# Maturing an antibody Fv against a DUF7700 domain, one variant at a time

The target is a DUF7700 domain-containing protein from a Poribacteria bacterium, and the binder is an antibody Fv with a heavy chain (HC) and a light chain (LC). Every structure and outcome here is a computed prediction; nothing has been measured. Residues are numbered sequentially along each chain, not by an antibody scheme.

Target sequence: MAEITISAGGLEFRVEYRTFGGDRGPAVRVFGNVDGQDTQILRFDCFDHTPHYHYDPTGMDAYHFMDRAVTPDVVAYSLAQLRDNTKAMVKAAGYPDLASSVDGEAVANSIGDIRAAMEGAAAEAGAQ

Starting binder, HC then LC: VH: QVQLQQWGAGLLKPSETLSLTCGVYGESLKDKLWSWVRQPPGKRLEWIGEIFSNGWTNYHPSLKSRVTISLDMSKNQFSLNLTSVTAADTAVYFCARYTFGRDEGLDPWGQGTLVTVSS VL: DIQMTQSPSFVSASVGDRVTITCRASQGVDDQLAWYQQKPGKAPKLVIYAASNLASGVPSRFSGSGSGTEFTLTISSLQPEDFATYYCQHTYGNPSFGQGTKLEIK

Modelled complex:
């Protein structure tokens, strides 16, 4: 399944459909330039059974489970977090300099494109 | 530091049920995948299945009709039952944690339990 | 199931040697590949995750590479404690393991 990249607010949002063990779902990885390096800052894995998201997934890697009993639409939840809290999440992931350069309004304005990419990835996976 | 300790009967007769328990120390069972893996003598590791704290299970298709993995949140333990055993089920059985992110592998593992099914 | 094939099945080597072990998947698994070290009578120990990342506490003489269908584990200068059996494992679907590579002292 092809990866789709949306650039917004000084970040890249790379959308794909992931398979992980017996689980699967659309995912968005958030990348930023950290000291000249293309660095994964956040990842949202909107899996069917074990949906979760990561701060700093290639470094300290703190992750949090999204409980479908409380949050049944994990894609919508993840996109709401990106719309409202990307700058804060980048800082919490341990990248305060990068966070200071994030344009949160530009990210918010691009959520529709990210959603369409995630929905497209899920639809393509279902047609296979 | 997370540690897994496992126990259960190691000698069975054909048609009996294998029953093993894994105790988890140093963290909660919540929001992790808890797995069982076995290794027949001199052979490769064979993944059996896993359970998540929401009750979702995923089993190897060849074992699905005979295997049950369960959680006991109050004791912080998870278990393996494999029914109708034969000599082919003789193996060392391991419990392990399967985490997300940078630990996209099995870590840590229990100490292993040899289960022998008499022929 | 995705089939994992390791080569060689056995390596005879001396302390200080460089050793490379190969793992091939029957279909693409992206970078979703782990390597384990197992000594007799012990549980496996995670060495490499996500094809190329060292697990916690693993010496830097271990390295992993590859993506898609072909992966390698390299030990740049063997130490006495490295003699063990090594397994690859994918996480792209239901996990499965390679048949193992036994690394023996020459």
């Amino acid at each position: 399944m092809a990866e789709i990249t949306i650039s917004a607010g000084g970040l890249e949002f790379r959308v794909e459909y992931r398979t992980f063990g017996g689980d699967r779902g659309p995912a968005v990885r958030v990348f930023g330039n950290v000291d000249g390096q293309d660095t994964q800052i956040l990842r949202f894995d909107c899996f069917d059974h074990t949906p979760h998201y990561h701060y700093d997934p290639t470094g300290m890697d703190a992750y949090h489970f999204m409980d479908r009993a409380v949050t049944p639409d994990v894609v919508a939840y993840s996109l709401a977090q990106l719309r409202d809290n990307t700058k804060a999440m980048v800082k919490a992931a341990g990248y305060p300099d990068l966070a200071s350069s994030v344009d949160g309004e530009a990210v918010a304005n691009s959520i529709g494109d990210i959603r369409a990419a995630m929905e497209g990835a899920a639809a393509e996976a279902g047609a296979q | 530091q997370v540690q897994l300790q496992q126990w259960g009967a190691g000698l069975l007769k054909p048609s009996e049920t294998l029953s093993l328990t894994c105790g988890v120390y140093g963290e909660s069972l919540k929001d992790k995948l808890w797995s069982w893996v076995r290794q027949p003598p001199g052979k490769r590791l064979e993944w059996i299945g896993e359970i998540f704290s929401n009750g979702w299970t995923n089993y190897h298709p060849s074992l699905k009709s005979r295997v049950t993995i369960s959680l006991d949140m109050s004791k912080n333990q998870f278990s393996l039952n494999l029914t109708s055993v034969t000599a082919a089920d003789t193996a060392v059985y391991f419990c392990a944690r399967y985490t997300f992110g940078r630990d996209e592998g099995l870590d840590p593992w229990g100490q292993g339990t040899l289960v022998t099914v008499s022929s | 199931d995705i089939q994992m094939t390791q080569s060689p099945s056995f390596v005879s080597a001396s302390v200080g040697d460089r050793v490379t072990i190969t793992c091939r998947a029957s279909q693409g698994v992206d970078d979703q590949l782990a390597w384990y070290q197992q000594k007799p009578g012990k549980a496996p120990k995670l060495v490499i995750y996500a094809a190329s990342n060292l697990a916690s506490g693993v010496p830097s003489r271990f390295s992993g590479s590859g993506s898609g269908t072909e992966f390698t584990l390299t030990i740049s200068s063997l130490q006495p404690e490295d003699f063990a059996t090594y397994y690859c494992q994918h996480t792209y679907g239901n996990p499965s393991f390679g048949q193992g590579t036994k690394l023996e002292i020459k």

In the starting model, the heavy chain covers most of the site. HC F52 and HC F100 lie against a patch that includes target T50 and F65 for the first, and F20, T50, H52 and Y63 for the second. HC Y98 also packs on target F20, and HC W56 covers target G22, H49 and T50. Polar contacts surround this core: HC N54 bonds to the backbone of target H49, HC R102 to the backbone of target G59, and HC E104 forms salt bridges with target R18 and R43. The light chain holds one edge, where LC Q32 bonds to the backbone of target T19 and LC T91 pairs backbone to backbone with target G21. Each variant below is compared with the template, meaning the best design so far.

1. The first variant combines HC L33→N / LC T91→A / LC N94→Y. In the template, HC L33 grazes target T50, LC T91 makes its backbone pairing with target G21, and LC N94 lies lightly near target G21 and G22. The short version for this trio: likely much worse binding. The template stands. The model does not place the new side chains reliably, so their contacts cannot be read. Putting a polar side chain where leucine sat may contribute, but the three replacements are not separated.

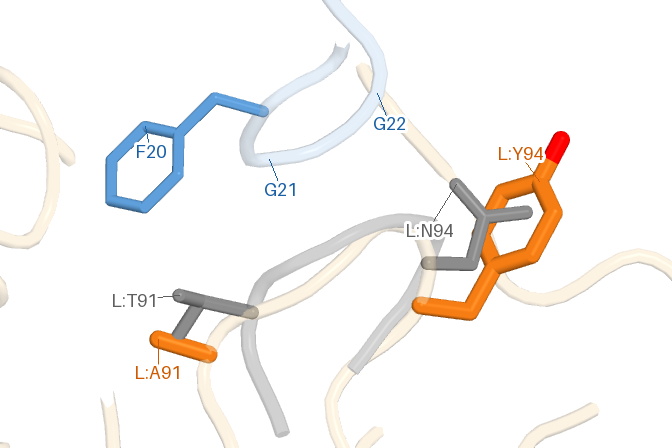
LC T91→A and LC N94→Y near target F20, G21 and G22, with the old side chains in gray, the new ones in orange and the target residues in blue. Each close-up shows one of several predicted models, with close polar atoms joined by dashes; the text goes by what most predictions agree on, which may be fewer bonds.

2. Next comes a single replacement, LC G93→D. The glycine lies lightly against target T19, G21 and G22. Per the run, LC G93→D appears to boost predicted binding, and D93 joins the template. The aspartate itself only brushes target G21, while neighboring LC Y92 gains a backbone H-bond to target T19. HC E104 no longer packs on target F20. The added negative charge may suit a site containing arginines, though the direct contacts do not fully explain the gain.

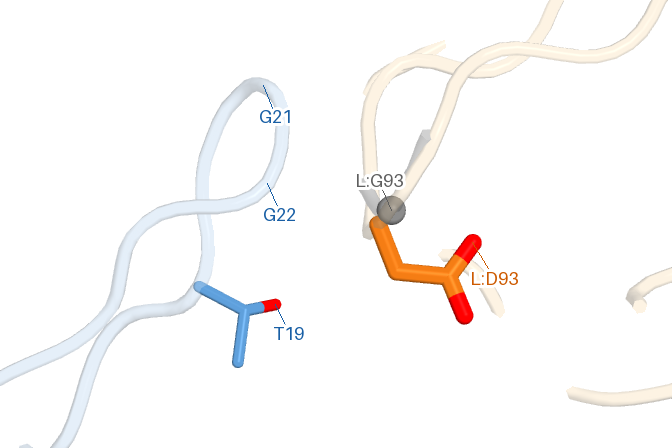
LC G93→D beside target T19, G21 and G22.

3. This variant carries HC D31→L / HC F52→W. D31 makes a backbone H-bond to target Y63 and packs on target F65; F52 packs on target T50 and F65. The variant is predicted to stick to the target worse than the template, which is kept. W52 reaches more of the target, adding F20, F47 and H52, and L31 now packs on Y63 instead of F65. However, HC F100 loses target T50 and HC R102 loses its backbone H-bond to target D61. The bulkier tryptophan may disturb its neighbors, so wider contact does not guarantee a better prediction.

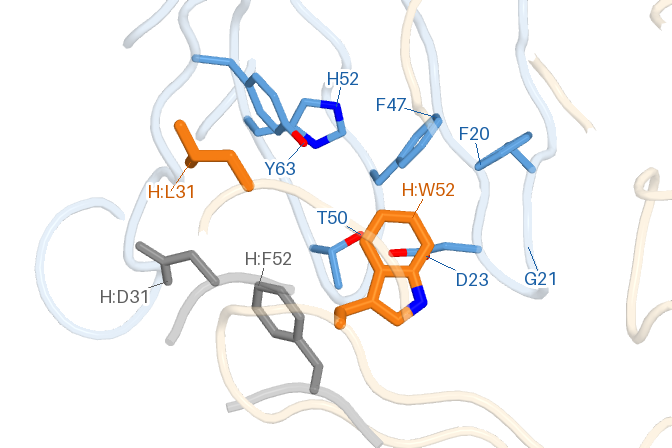
HC F52→W and HC D31→L among target F20, G21, D23, F47, T50, H52 and Y63.

4. Three replacements arrive together: HC S53→D / HC T99→S / LC T91→F. Neither S53 nor T99 has a steady target contact, and T91 pairs with target G21 through its backbone. Judged against the template, the variant is predicted to confer no real change in binding, so the template stays. D53 and S99 still lack steady contacts, and F91 keeps the same backbone pairing. That pairing probably tolerates different side chains because it does not use them.

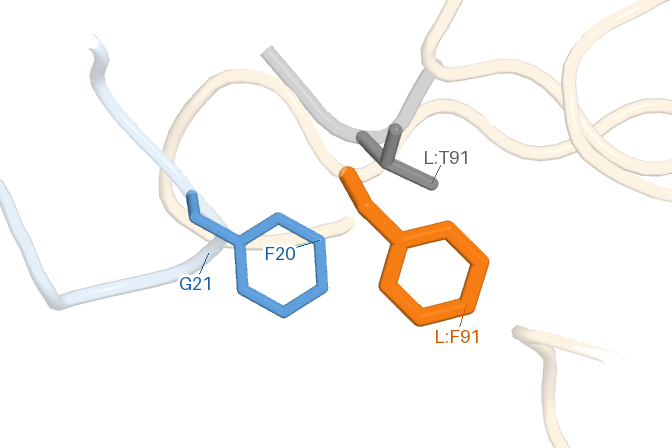
LC T91→F beside target F20 and G21.

5. Here the light chain changes twice, LC Q32→E / LC N94→H. The side chain of Q32 bonds to the backbone of target T19, and N94 touches target G22 only lightly. The short version for the pair: likely much worse binding, with the template unchanged. Neither new side chain is placed with confidence. Replacing neutral glutamine with charged glutamate may cost the T19 bond, but the histidine could also be responsible.

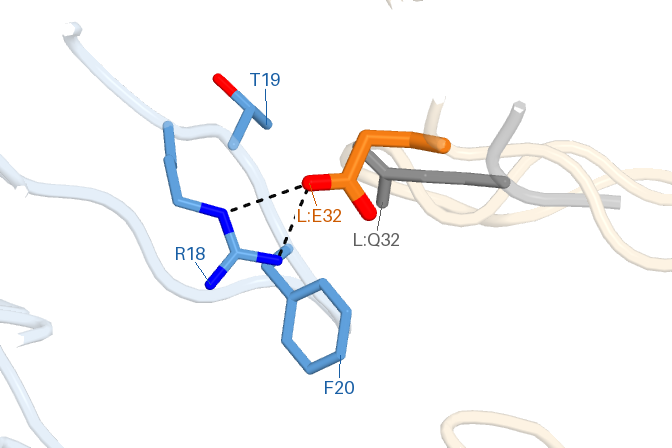
LC Q32→E near target R18, T19 and F20.

6. This variant pairs HC K32→Y with HC Y98→F. K32 only skims target Y63, whereas Y98 packs on target F20. Per the run, K32→Y / Y98→F appears to be neutral for predicted binding, and neither replacement is carried forward. Y32 still skims Y63, F98 still packs on F20, and HC E104 regains packing on F20. The hydroxyl lost from residue 98 seems dispensable, since the aromatic ring keeps its contact.

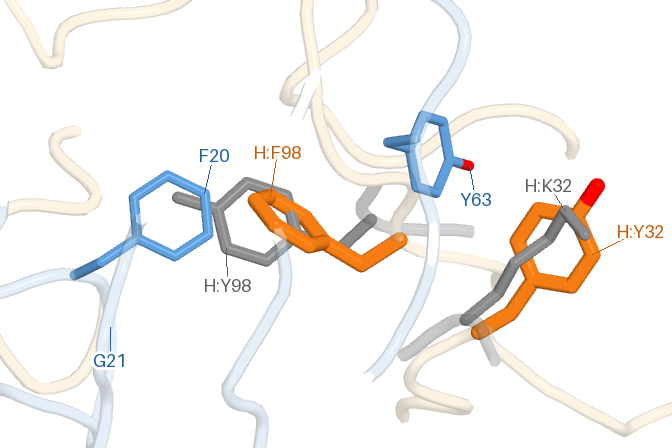
HC Y98→F and HC K32→Y near target F20, G21 and Y63.

7. Another trio follows: HC K32→I / HC F52→Y / LC N94→S. The template residues are a lysine lightly touching target Y63, a phenylalanine packed on target T50 and F65, and an asparagine grazing target G22. The variant is predicted to stick to the target much worse than the template, which remains in place. Y52 keeps both packing partners, but I32 and S94 have no steady contact. HC F100 gains a backbone H-bond to target R43, and HC E104 packs on F20. These contacts do not explain so large a drop, and the edits cannot be ranked individually.

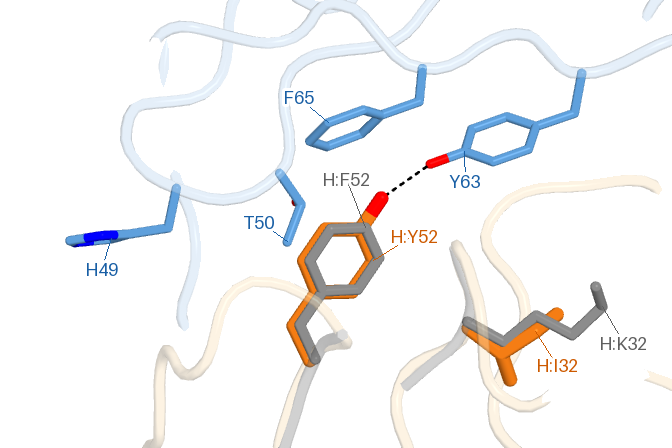
HC F52→Y and HC K32→I near target H49, T50, Y63 and F65.

8. The replacements are HC D31→N / HC W56→F / LC Q32→E. D31 has its backbone H-bond to target Y63 and packs on F65; W56 packs on target G22, D23, H49 and T50; Q32 bonds to the T19 backbone. Judged against the template, this variant confers strongly diminished predicted binding and is not kept. N31 packs on Y63 and F65 without the backbone H-bond. F56 retains only G22 and H49, consistent with its smaller ring. E32 gains a salt bridge with target R18, yet that new charge pairing does not rescue the combination.

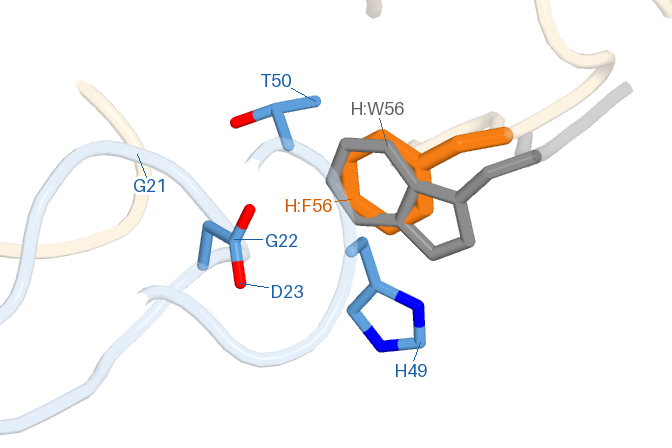
HC W56→F among target G21, G22, D23, H49 and T50.

9. Three heavy-chain residues change: HC F52→N / HC Y98→F / HC F100→R. All three originals pack on the target: F52 on T50 and F65, Y98 on F20, and F100 on F20, T50, H52 and Y63. The short version for the trio: likely much worse binding, leaving the template as it was. The new contacts are too uncertain to interpret. A likely contributor is the loss of two hydrophobic rings to polar or charged side chains.

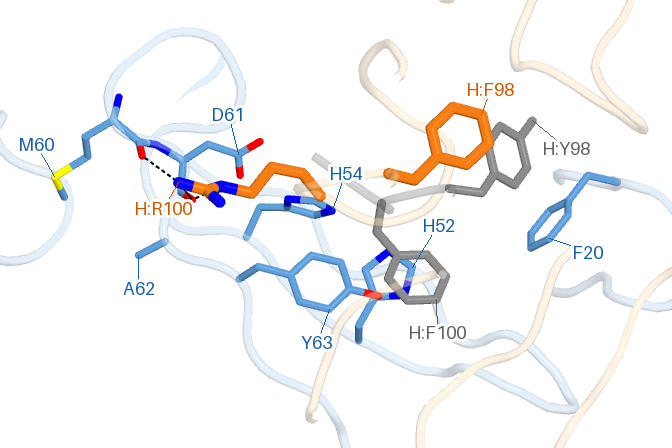
HC F100→R and HC Y98→F near target F20, H52, H54, M60, D61, A62 and Y63.

10. This variant has HC T99→Q / HC R102→Q. T99 makes no steady contact, while R102 bonds through its side chain to the backbone of target G59 and through its own backbone to target D61. Per the run, the pair appears to be neutral for predicted binding, and the template is retained. Q99 remains without steady contact; Q102 packs on D61 in place of the earlier bonds. The arginine's charge therefore seems not to be strictly required here.

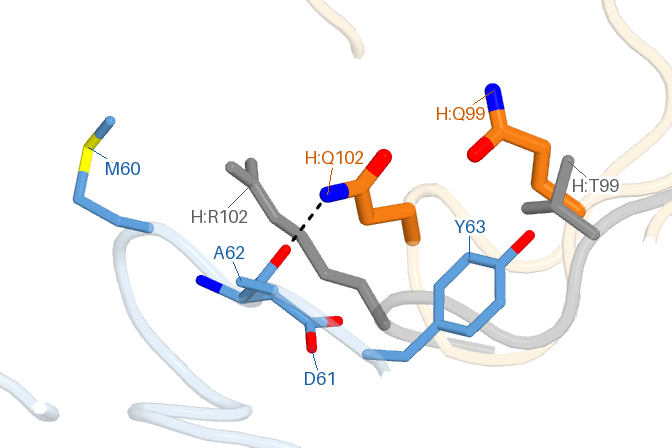
HC R102→Q and HC T99→Q near target M60, D61, A62 and Y63, with the old binder laid onto the new pose.

11. Now come HC F52→T / HC G101→A / HC R102→Y. F52 packs on target T50 and F65, G101 lightly touches target H54 and D61, and R102 bonds to G59 and D61 as before. The variant is predicted to stick to the target much worse than the template, which stays. T52 keeps T50 but loses F65, A101 makes only light contacts, and Y102 merely grazes F20. HC W56 also loses T50, and HC Y98 loses F20. Threonine's smaller side chain may leave the hydrophobic patch underfilled, although the other edits may contribute.

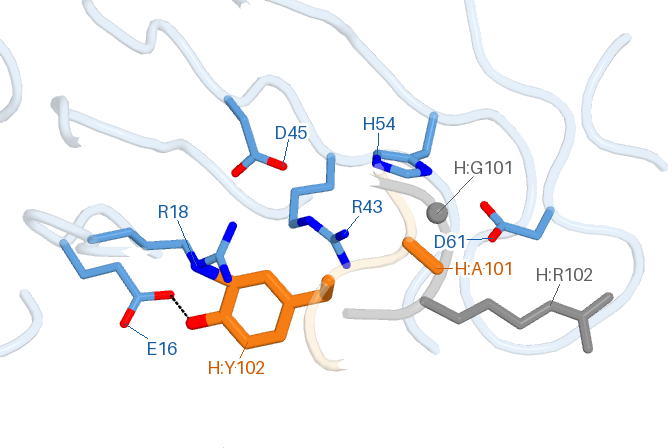
HC R102→Y and HC G101→A near target E16, R18, R43, D45, H54 and D61, with the old binder laid onto the new pose.

12. A single replacement, LC Y92→G, removes the side chain of a residue that makes a backbone H-bond to target T19. Judged against the template, Y92→G confers diminished predicted binding, so the tyrosine remains. G92 instead pairs through its backbone with target G21 and G22, LC D93 forms a salt bridge with target R24, and HC E104 packs on F20. Despite those gains, losing the large aromatic side chain is probably costly.

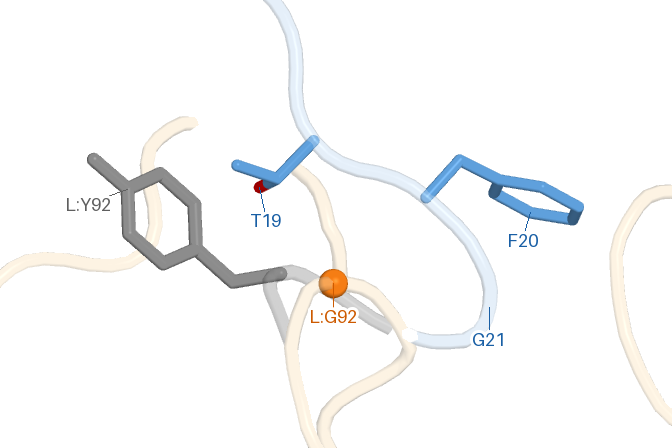
LC Y92→G beside target T19, F20 and G21.

13. HC Y98→L is tested alone, at the position where tyrosine packs on target F20. The short version for Y98→L: likely no real change in binding, and the template is unchanged. L98 still packs on F20, as does HC E104. A hydrophobic side chain appears sufficient here, with or without a ring.

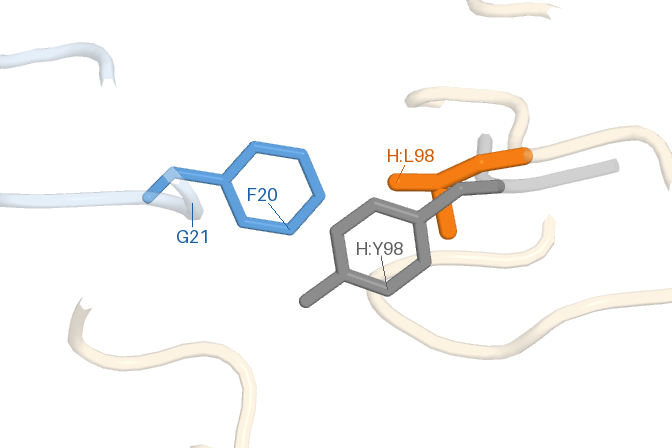
HC Y98→L beside target F20 and G21.

14. This variant combines HC K32→Y / HC Y98→F / HC T99→N. The template has K32 skimming target Y63, Y98 packed on F20, and T99 without a steady contact. Per the run, the trio appears to boost predicted binding, and all three replacements enter the template. Y32 and F98 retain their partners, N99 lightly touches F20, and HC E104 packs there too. Since K32→Y / Y98→F was neutral without the third edit, the comparison points to T99→N, though its light contact offers only a partial explanation.

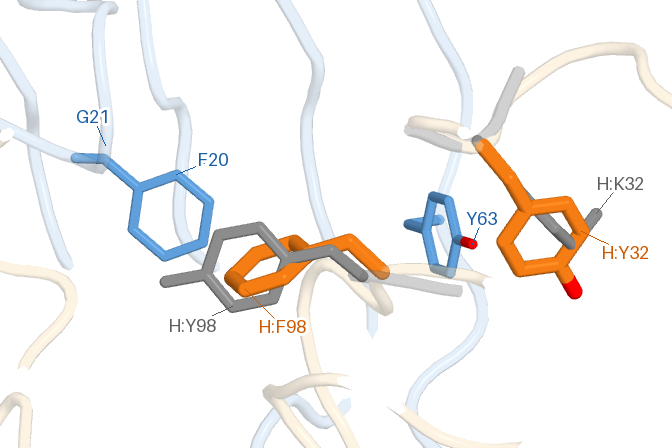
HC Y98→F and HC K32→Y, shown with target F20, G21 and Y63.

15. The next pair is HC F52→V / HC G101→S. F52 packs on target T50 and F65, and G101 lightly touches target H54 and D61. The variant is predicted to stick to the target much worse than the template, so neither edit is kept. V52 still reaches T50 and F65, and S101 adds a light touch on Y63. HC D103 gains packing on F20 and a salt bridge with R18, while HC E104 loses F20. Valine's smaller, nonaromatic side chain may fill the patch less well, but the serine is not excluded as a cause.

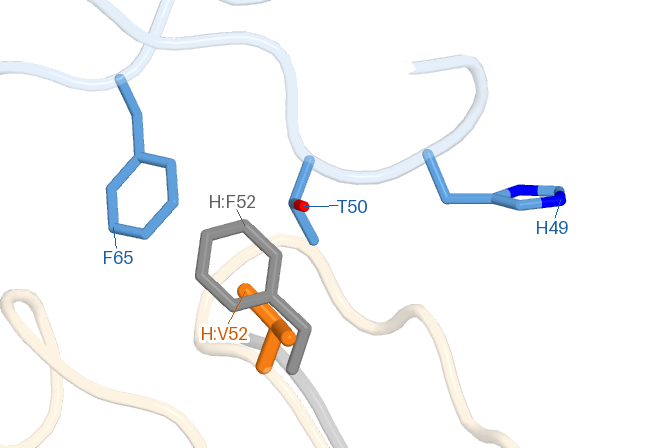
HC F52→V near target H49, T50 and F65.

16. The last variant carries HC E104→R / LC T91→N. E104 packs on target F20, and T91 pairs with target G21 through its backbone. Judged against the template, the pair confers improved predicted binding, and both replacements are adopted. R104 still packs on F20 and forms a salt bridge with target D61, although it sits near the like charge of target R43. N91 keeps the G21 pairing, while HC R102 loses its backbone H-bond to D61. The new opposite-charge contact may help, but the contribution of N91 is not isolated.

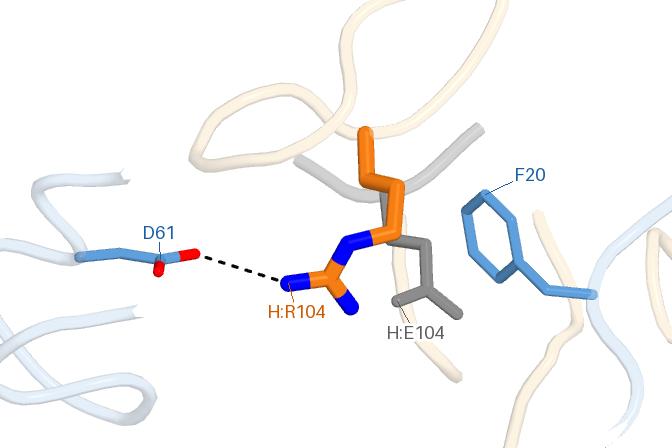
HC E104→R near target F20 and D61.

The best design overall is this last variant, which is predicted to bind far better than the starting binder. It carries HC K32→Y / HC Y98→F / HC T99→N / HC E104→R and LC T91→N / LC G93→D.

Final binder, HC then LC: VH: QVQLQQWGAGLLKPSETLSLTCGVYGESLKDYLWSWVRQPPGKRLEWIGEIFSNGWTNYHPSLKSRVTISLDMSKNQFSLNLTSVTAADTAVYFCARFNFGRDRGLDPWGQGTLVTVSS VL: DIQMTQSPSFVSASVGDRVTITCRASQGVDDQLAWYQQKPGKAPKLVIYAASNLASGVPSRFSGSGSGTEFTLTISSLQPEDFATYYCQHNYDNPSFGQGTKLEIK

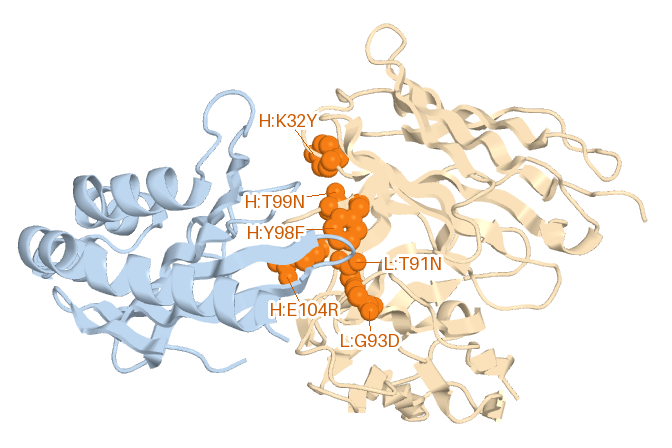
The whole final complex, with the target in pale blue, the binder in pale orange and the side chains that differ from the start as orange spheres.

What this target wants from a binder, as far as the predictions show, is a hydrophobic heavy-chain core with well-matched polar contacts around it. They favor phenylalanine at HC 52: tryptophan, tyrosine, asparagine, threonine and valine all appear in weaker-ranked variants, though always alongside other edits. HC F100 looks like a central packing residue, and its one replacement, by arginine, came in a much weaker combination. HC 98 needs a hydrophobic side chain against target F20, with tyrosine, phenylalanine and leucine all workable. Keeping HC W56 is the cautious choice, since its phenylalanine replacement was tested only in a poor combination.

At HC 104, the predictions favor arginine facing target D61, provided its closeness to target R43 is tolerated. HC 102 is more flexible, as glutamine was accepted. HC N99 looks modestly helpful, while serine and glutamine there were neutral in combination.

On the light chain, the predictions favor tyrosine at 92 and aspartate at 93, each supported by a single-edit comparison. Neutral glutamine at 32 is the safer choice, because both variants with glutamate fell sharply, even when it paired with target R18. LC 91 works mainly through its backbone and accepts some side-chain changes. The main things to avoid are polar or undersized replacements in the hydrophobic core, and assuming that an added contact or salt bridge will repay the loss of an established one.